Target, bacterial phosphopantetheine adenylyltransferase: MKVAVFAGSFDPFTLGHEDIVEQALHVFDRLVIGVGQSSSKRPLFSDEERVEIIQDIYKDRPEISVKAFAGLVVDFARKENATCLVRGLRTEADFSYEMPMAMTNHKISPEIQTVFFPTKSQFAYVSSSLVKELSVHGGDVSSFVPPMVVARMSQKNS

Starting nanobody, numbered sequentially along the chain: QVQLVESGGGLVQAGGSLRLSCAASGIIFIDYDLAWYRQDPGKQRALVARIFIGGYIIYDDSVKGRFTISRDNAKNTVHLQMNSLKPEDTAVYYCNARLHQYEIDYWGQGTQVTVSS

The predicted pose of the binder on its target:
């Protein structure tokens, strides 16, 4: 049984993240979606809300579990009996940022590998940052996030 | 070493125009979202305009129709064309480059824009 971790802030979870989940499940038997603490000082959703939203999206998928975590992603992966970390890549700049982190994670925990999946072209421009800024400026986010996320964002009037 | 260097600020009469420019070095420019922010004394920086990597553009409502953000990927520059300037547009303007998947921001030193009535 091959288990991987897909970790991120997911604030919010997007169609680009959904694509990476589906790509990962072509390779791995189980995927643990790890919701880490947001680096934003004003997250769109709390840690608990982000976990709940993603759990609802995947409620009928027993091969997918969703959990919050703190601390090192490799420690979380070890607790989940995962041997791989999954990341999505869109651009050369993403790779330049991701490679040093992957090498550091492997040095800390040599039993854990990092696997990269290329983002499909239709999702290349989708990001949590774009979605947040569209939402703040009254824009329509429905083309960038799953319907559950649209519903939950509508409830977050400020 | 990442550097963002703004230019084009200054004093202008109300109703006039300015063009801000920002030259970037030390990043893979085409992979970054580019933005202009403004800062009023004692306040946090506020988004004026962002051009995302794919070409999508967001403007603050107060500048929509008057300001135009553009990027020149061949020259590694981002621009803000500021037309129909108002005294309320007076602020320090900052160039921003963001690697959006990681919320990593780089900032210029800022350029003063002053609009006299």
């Amino acid at each position: 049984m091959k288990v991987a971790v897909f970790a991120g802030s997911f604030d919010p979870f997007t169609l680009g993240h959904e694509d990476i989940v589906e790509q990962a499940l072509h390779v791995f038997d189980r995927l643990v979606i790890g919701v880490g603490q947001s680096s934003s000082k004003r997250p769109l959703f709390s840690d608990e809300e982000r976990v709940e939203i993603i759990q609802d999206i995947y409620k009928d998928r027993p091969e997918i579990s969703v959990k919050a975590f703190a601390g090192l992603v490799v420690d979380f992966a070890r607790k989940e009996n995962a041997t791989c970390l999954v990341r999505g890549l869109r651009t050369e700049a993403d790779f330049s940022y991701e490679m040093p982190m992957a090498m550091t994670n492997h040095k800390i925990s040599p039993e854990i590998q990092t696997v990269f999946f290329p983002t499909k072209s239709q999702f290349a421009y989708v990001s949590s940052s774009l979605v947040k800024e569209l939402s703040v400026h009254g824009g329509d986010v429905s083309s960038f996030v799953p319907p559950m996320v649209v519903a939950r964002m509508s409830q977050k009037n400020s | 070493q990442v550097q963002l260097v703004e230019s084009g600020g200054g004093l202008v009469q109300a109703g006039g125009s300015l063009r801000l420019s920002c030259a970037a070095s030390g990043i893979i420019f085409i992979d970054y979202d580019l933005a202009w922010y403004r800062q009023d004394p004692g306040k946090q920086r506020a988004l004026v305009a962002r051009i995302f990597i794919g070409g999508y553009i967001i403007y603050d409502d107060s500048v929509k129709g008057r300001f135009t953000i553009s990027r020149d990927n061949a020259k590694n520059t981002v621009h803000l064309q500021m037309n129909s300037l108002k005294p309320e547009d007076t602020a320090v303007y900052y160039c921003n480059a963001r690697l959006h998947q990681y919320e990593i921001d780089y900032w210029g030193q800022g350029t003063q824009v002053t609009v006299s009535s």

All structures and outcomes described here were predicted by computation, and none was checked by experiment.

Trial 1, I53V/I58F/R98T, underperformed in silico against the starting design, the initial reference. In CDR2, V53 still met target Y125, and F58 added target L130 to the contacts with E133, L134 and H137. In CDR3, T98 lost the arginine's salt bridge to target E133 and hydrogen bond to S129. That loss may have outweighed the added packing, although the substitutions were not separated.

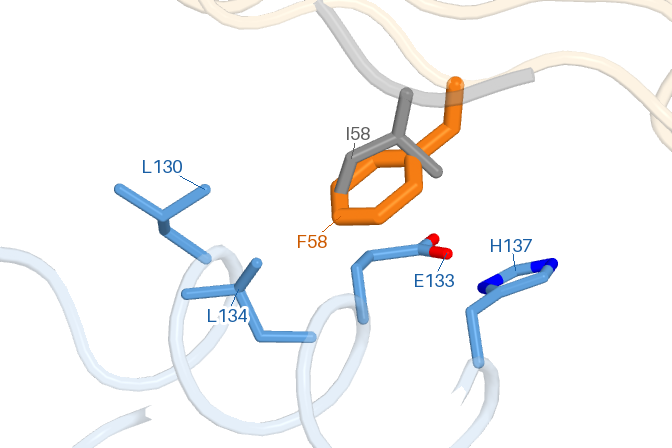
I58F beside target L130, E133, L134 and H137, with the old side chain gray, the new one orange and target residues blue. Each close-up shows one of several predicted models, with close polar atoms joined by dashes; only those that persist from model to model count as bonds in the text.

In trial 2, G54D/L99V/Y102F was strongly disfavored by the calculation, and no reliable complex emerged. In the reference, CDR2 G54 grazed target Y125, while CDR3 L99 and Y102 lay against target Y97. Phenylalanine lacks the hydroxyl with which Y102 could hydrogen-bond to target E98, one plausible cost among these changes.

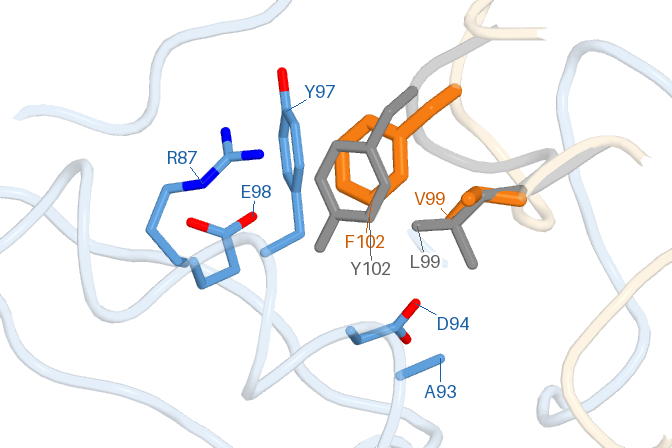
Y102F and L99V, superimposed on the reference pose, near target A93, D94, Y97 and E98.

Trial 3, G54A/E103D, was predicted to be harmful. A54 made fuller contact with target Y125, but CDR3 D103 lost the glutamate's salt bridge to target K132. The shorter acid may have lacked the reach, though a cost of replacing the flexible glycine could not be excluded.

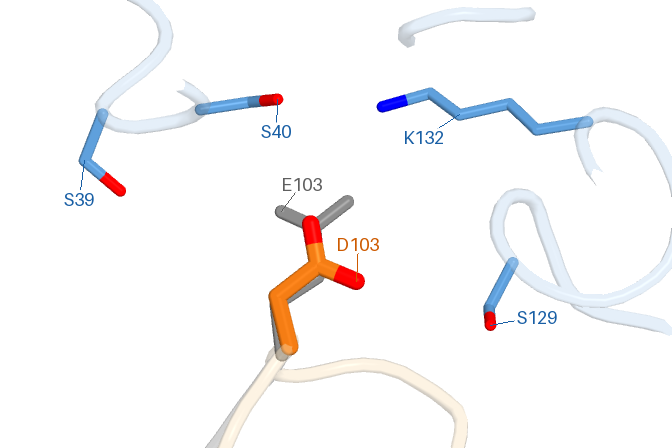
E103D near target S39, S40, S129 and K132.

The CDR2 pair I58M/Y59W, in trial 4, was expected to reduce affinity. M58 touched target E133, L134 and H137 as isoleucine had, and W59, like tyrosine, only brushed H137. The contacts did not explain the result.

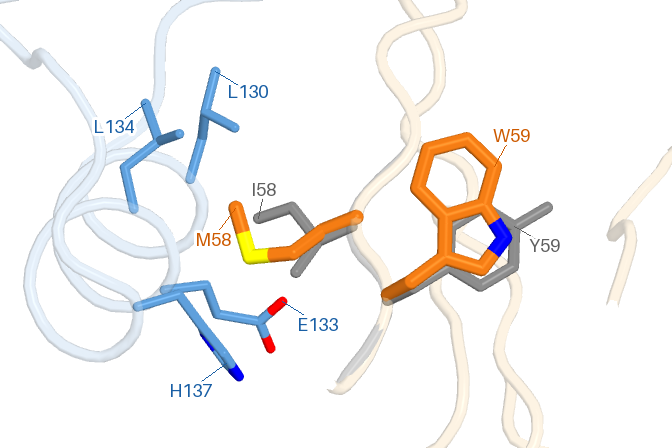
I58M and Y59W near target L130, E133, L134 and H137.

Trial 5, G55N/I58V/H100A, outperformed the reference in silico and replaced it. The smaller V58 kept target E133, L134 and H137, CDR2 position 55 still made no lasting contact, and CDR3 A100 gave up the histidine's contact with target S127. Binder F52, Y56 and L99 gained target S129, F144 and A93, respectively, while binder Y56, R98 and E103 lost their links to L134, S129 and K132. Smaller side chains may have let the loops settle differently, but no single substitution could be credited.

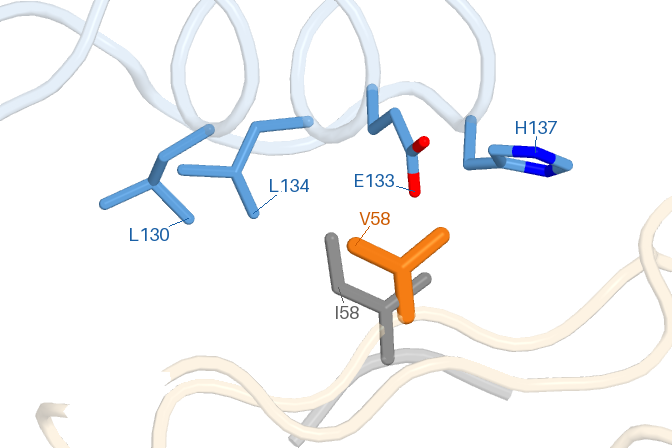
I58V near target L130, E133, L134 and H137.

In trial 6, D33E in CDR1 was disfavored by the calculation. The longer acid hydrogen-bonded to target S129, which aspartate had only skimmed. However, binder R50 lost its salt bridge and packing with target E133, and binder V58 lost target L134, suggesting that the new bond came at the expense of more useful contacts.

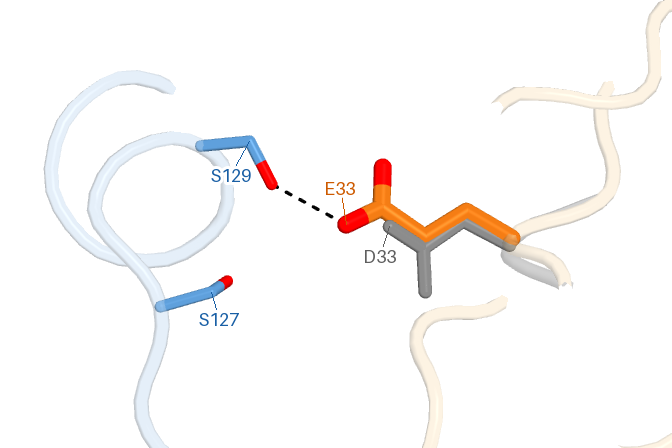
D33E near target S127 and S129.

Trial 7, D31E/D33N, was predicted to be very harmful, and the nanobody could not be placed with confidence. CDR1 D31 had rested against target T91 and A93 and hydrogen-bonded to the backbone of E92 and A93, whereas binder D33 had been marginal. Bonds to a backbone demand precise spacing, which an extra methylene may have upset.

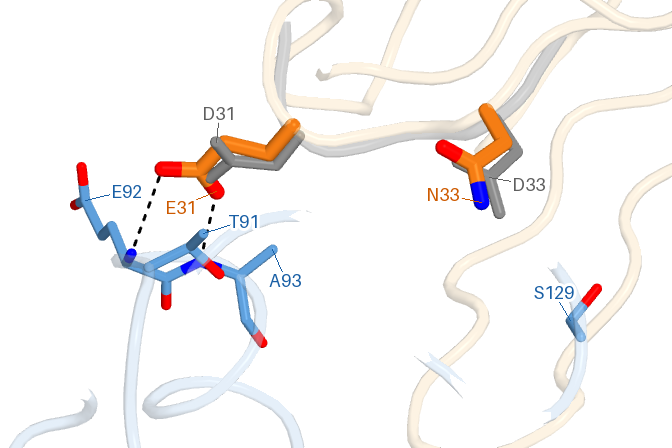
D31E and D33N near target T91, E92, A93 and S129.

F52P/Y56N/V58L, in trial 8, underperformed by a wide margin in silico and gave no dependable binding geometry. The original CDR2 residues had together covered target S129, L130, E133, L134, H137 and F144. Removing both aromatic rings probably reduced nonpolar cover of this largely helical patch, and proline may also have distorted the binder's backbone.

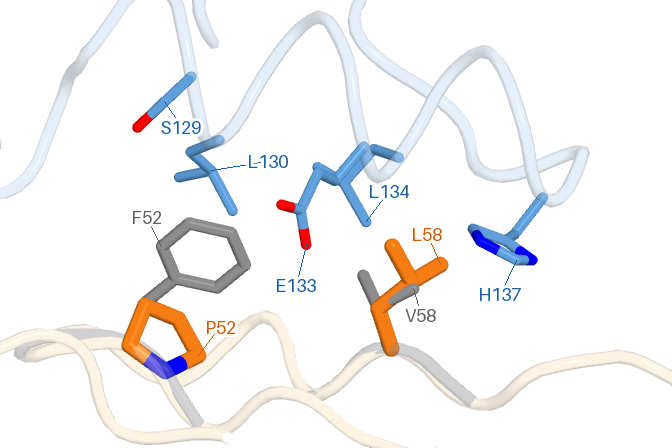
F52P and V58L, superimposed on the reference pose, near target S129, L130, E133, L134 and H137.

Trial 9, D33W/Y56M/Y102H, was strongly disfavored by the calculation, leaving the arrangement of the complex uncertain. Binder Y102 had lain along target D94, Y97, E98 and M101, and histidine may have been too short to preserve its hydrogen bond to E98. A bulky tryptophan near target S129, or loss of the Y56 ring from target L130 and F144, could also have contributed.

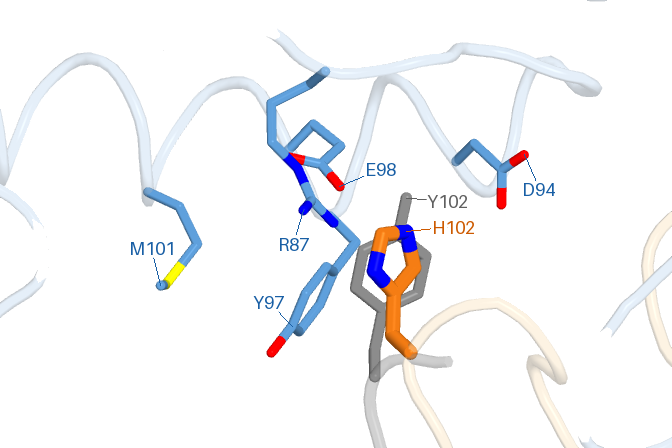
Y102H near target D94, Y97, E98 and M101.

In trial 10, F52Y/V58D/Q101E was expected to reduce affinity greatly. Y52 kept target L130 and E133 but lost S129, and CDR3 E101 lost the glutamine's hydrogen bond to target R90. D58 traded nonpolar packing for a negative charge close to target E133, making repulsion a likely contributor.

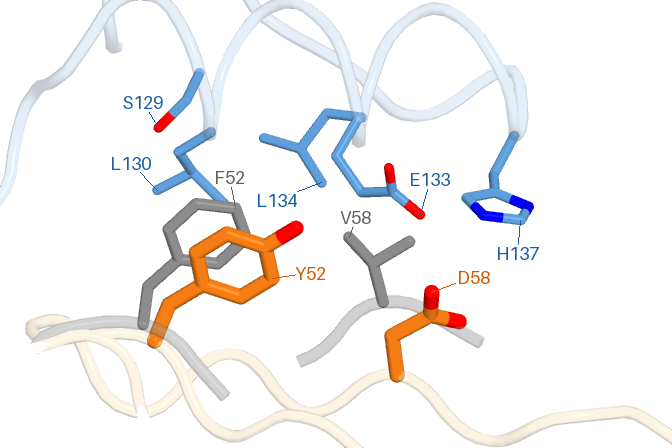
F52Y and V58D near target S129, L130, E133, L134 and H137.

Trial 11, D33N/Y59R/I104L, underperformed severely in silico. CDR3 L104 retained target Y97, but N33 lost a faint contact with target S129, and position 59 lost its backbone hydrogen bond to target H137. The salt bridge from binder R98 to target E133 also disappeared. Together with trial 6, this suggested that D33 might help position the binder's arginines.

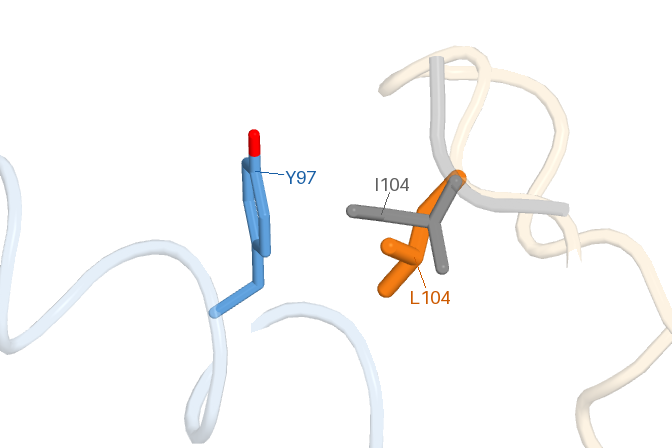
I104L beside target Y97.

In trial 12, Q101D was favored by the calculation and entered the reference. Where glutamine had hydrogen-bonded to target R90, aspartate formed a salt bridge, nestled against S127 and S128, and hydrogen-bonded to S129 and the backbone of S128 and S129. The backbone of binder A100 also bonded to R90, although CDR1 contacts with target E92 were lost. A short carboxylate probably suited this site because it could accept bonds from backbone amides at the start of a helix while pairing with the arginine.

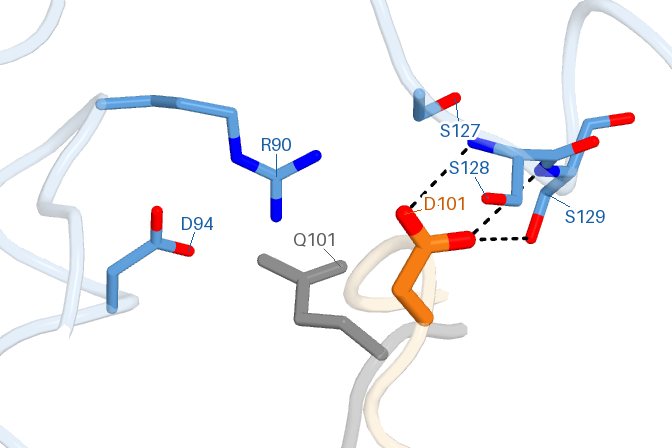
Q101D near target R90, S127, S128 and S129.

Trial 13, D31T/Y102L, was predicted to be highly harmful and yielded no trustworthy complex. It removed both the carboxylate that had bonded to the backbone of target A93 and the phenol that had engaged target D94, Y97 and E98. Any relief of repulsion between binder D31 and target E92 apparently failed to compensate.

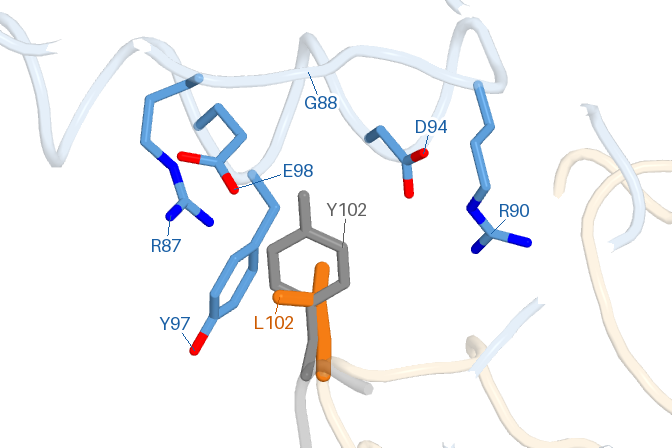
Y102L near target R90, D94, Y97 and E98.

G54V/D101F, in trial 14, was heavily disfavored by the calculation, with no well-defined placement on the target. Phenylalanine could not supply the aspartate's charge or side-chain hydrogen bonds to target R90, S128 and S129, a likely cause. V54 also added bulk where glycine had skirted target Y125.

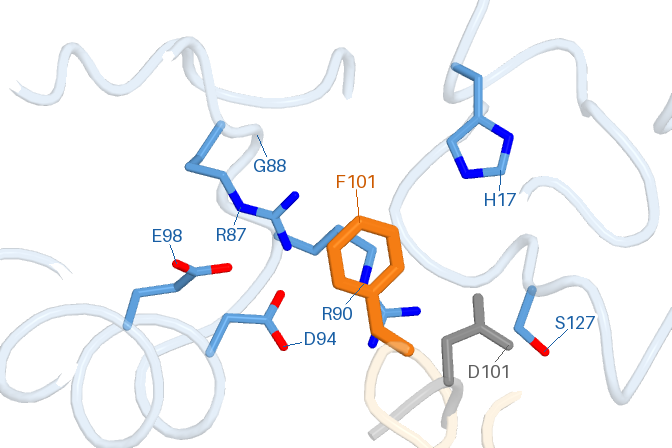
D101F near target R87, R90, D94, E98 and S127.

Trial 15, L34M/Y56L, was expected to enhance affinity and became the reference. L56 contacted target L134 in place of the tyrosine's L130 and F144, while CDR1 position 34 had no persistent target contact before or after. Binder I28 regained target E92 and A93, and binder D31 recovered its bond to the E92 backbone. Either a better nonpolar fit of leucine or an indirect effect of methionine on CDR1 could have been responsible.

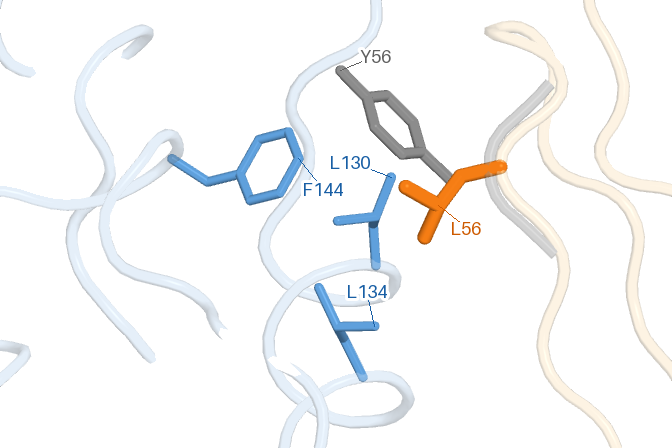
Y56L near target L130, L134 and F144.

In trial 16, Y32V/D101L greatly underperformed in silico. CDR1 V32 lost a glancing contact with target A93. L101 still touched target R90 but lost the salt bridge and the hydrogen bonds to S128 and S129, and binder A100 and E103 lost their bonds to target R90 and S39. As in trial 14, a nonpolar residue seemed ill suited to this polar site, though neither trial isolated it.

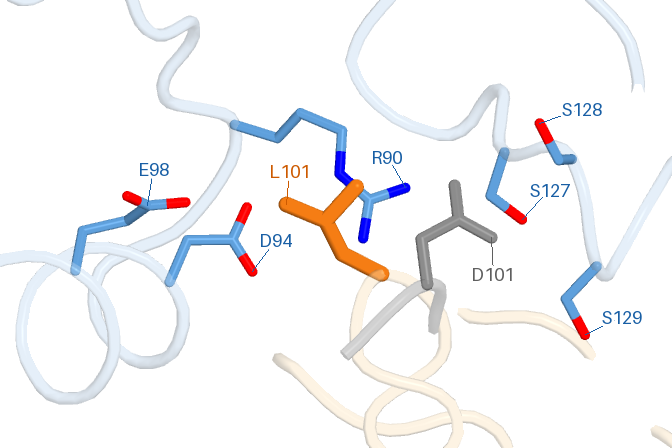
D101L near target R90, S127, S128 and S129.

The best design overall carried L34M/G55N/Y56L/I58V/H100A/Q101D and far outperformed the starting nanobody in silico, with a confidently predicted interface: QVQLVESGGGLVQAGGSLRLSCAASGIIFIDYDMAWYRQDPGKQRALVARIFIGNLIVYDDSVKGRFTISRDNAKNTVHLQMNSLKPEDTAVYYCNARLADYEIDYWGQGTQVTVSS

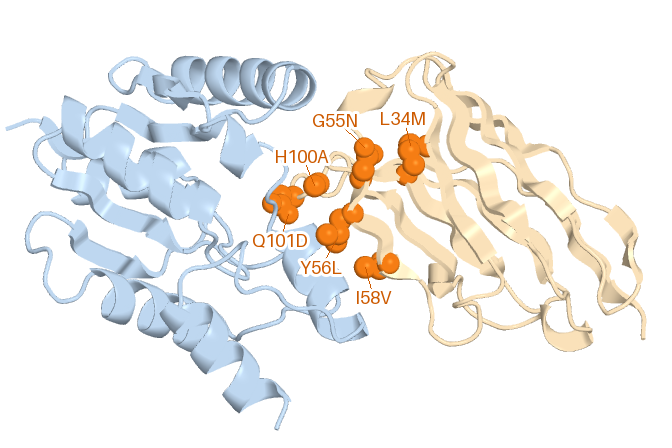
The final complex, with the target pale blue, the binder pale orange and side chains that differ from the start as orange spheres.

The predictions favored aspartate at binder position 101, facing target R90 and S127–S129; this was the only gain traced to a single substitution. They also favored keeping binder D31 against the target E92–A93 backbone, R50 and R98 paired with target E133, and Y102 bonded to target E98, with nonpolar L99 and I104 beside target Y97. Support for these came mostly from contacts and combined substitutions. In CDR2, the preferred design presented aromatic F52 to target L130 and E133, I53 to Y125, and compact aliphatic residues at 56 and 58 to L134.

The calculation disfavored lengthening binder D33, as well as combinations that put an acid at 58 beside target E133, placed a nonpolar residue at 101, or replaced binder D31, G54 or Y102. Added contacts did not by themselves predict a better design, and every variant seen to lose a salt bridge to target E133 underperformed in silico.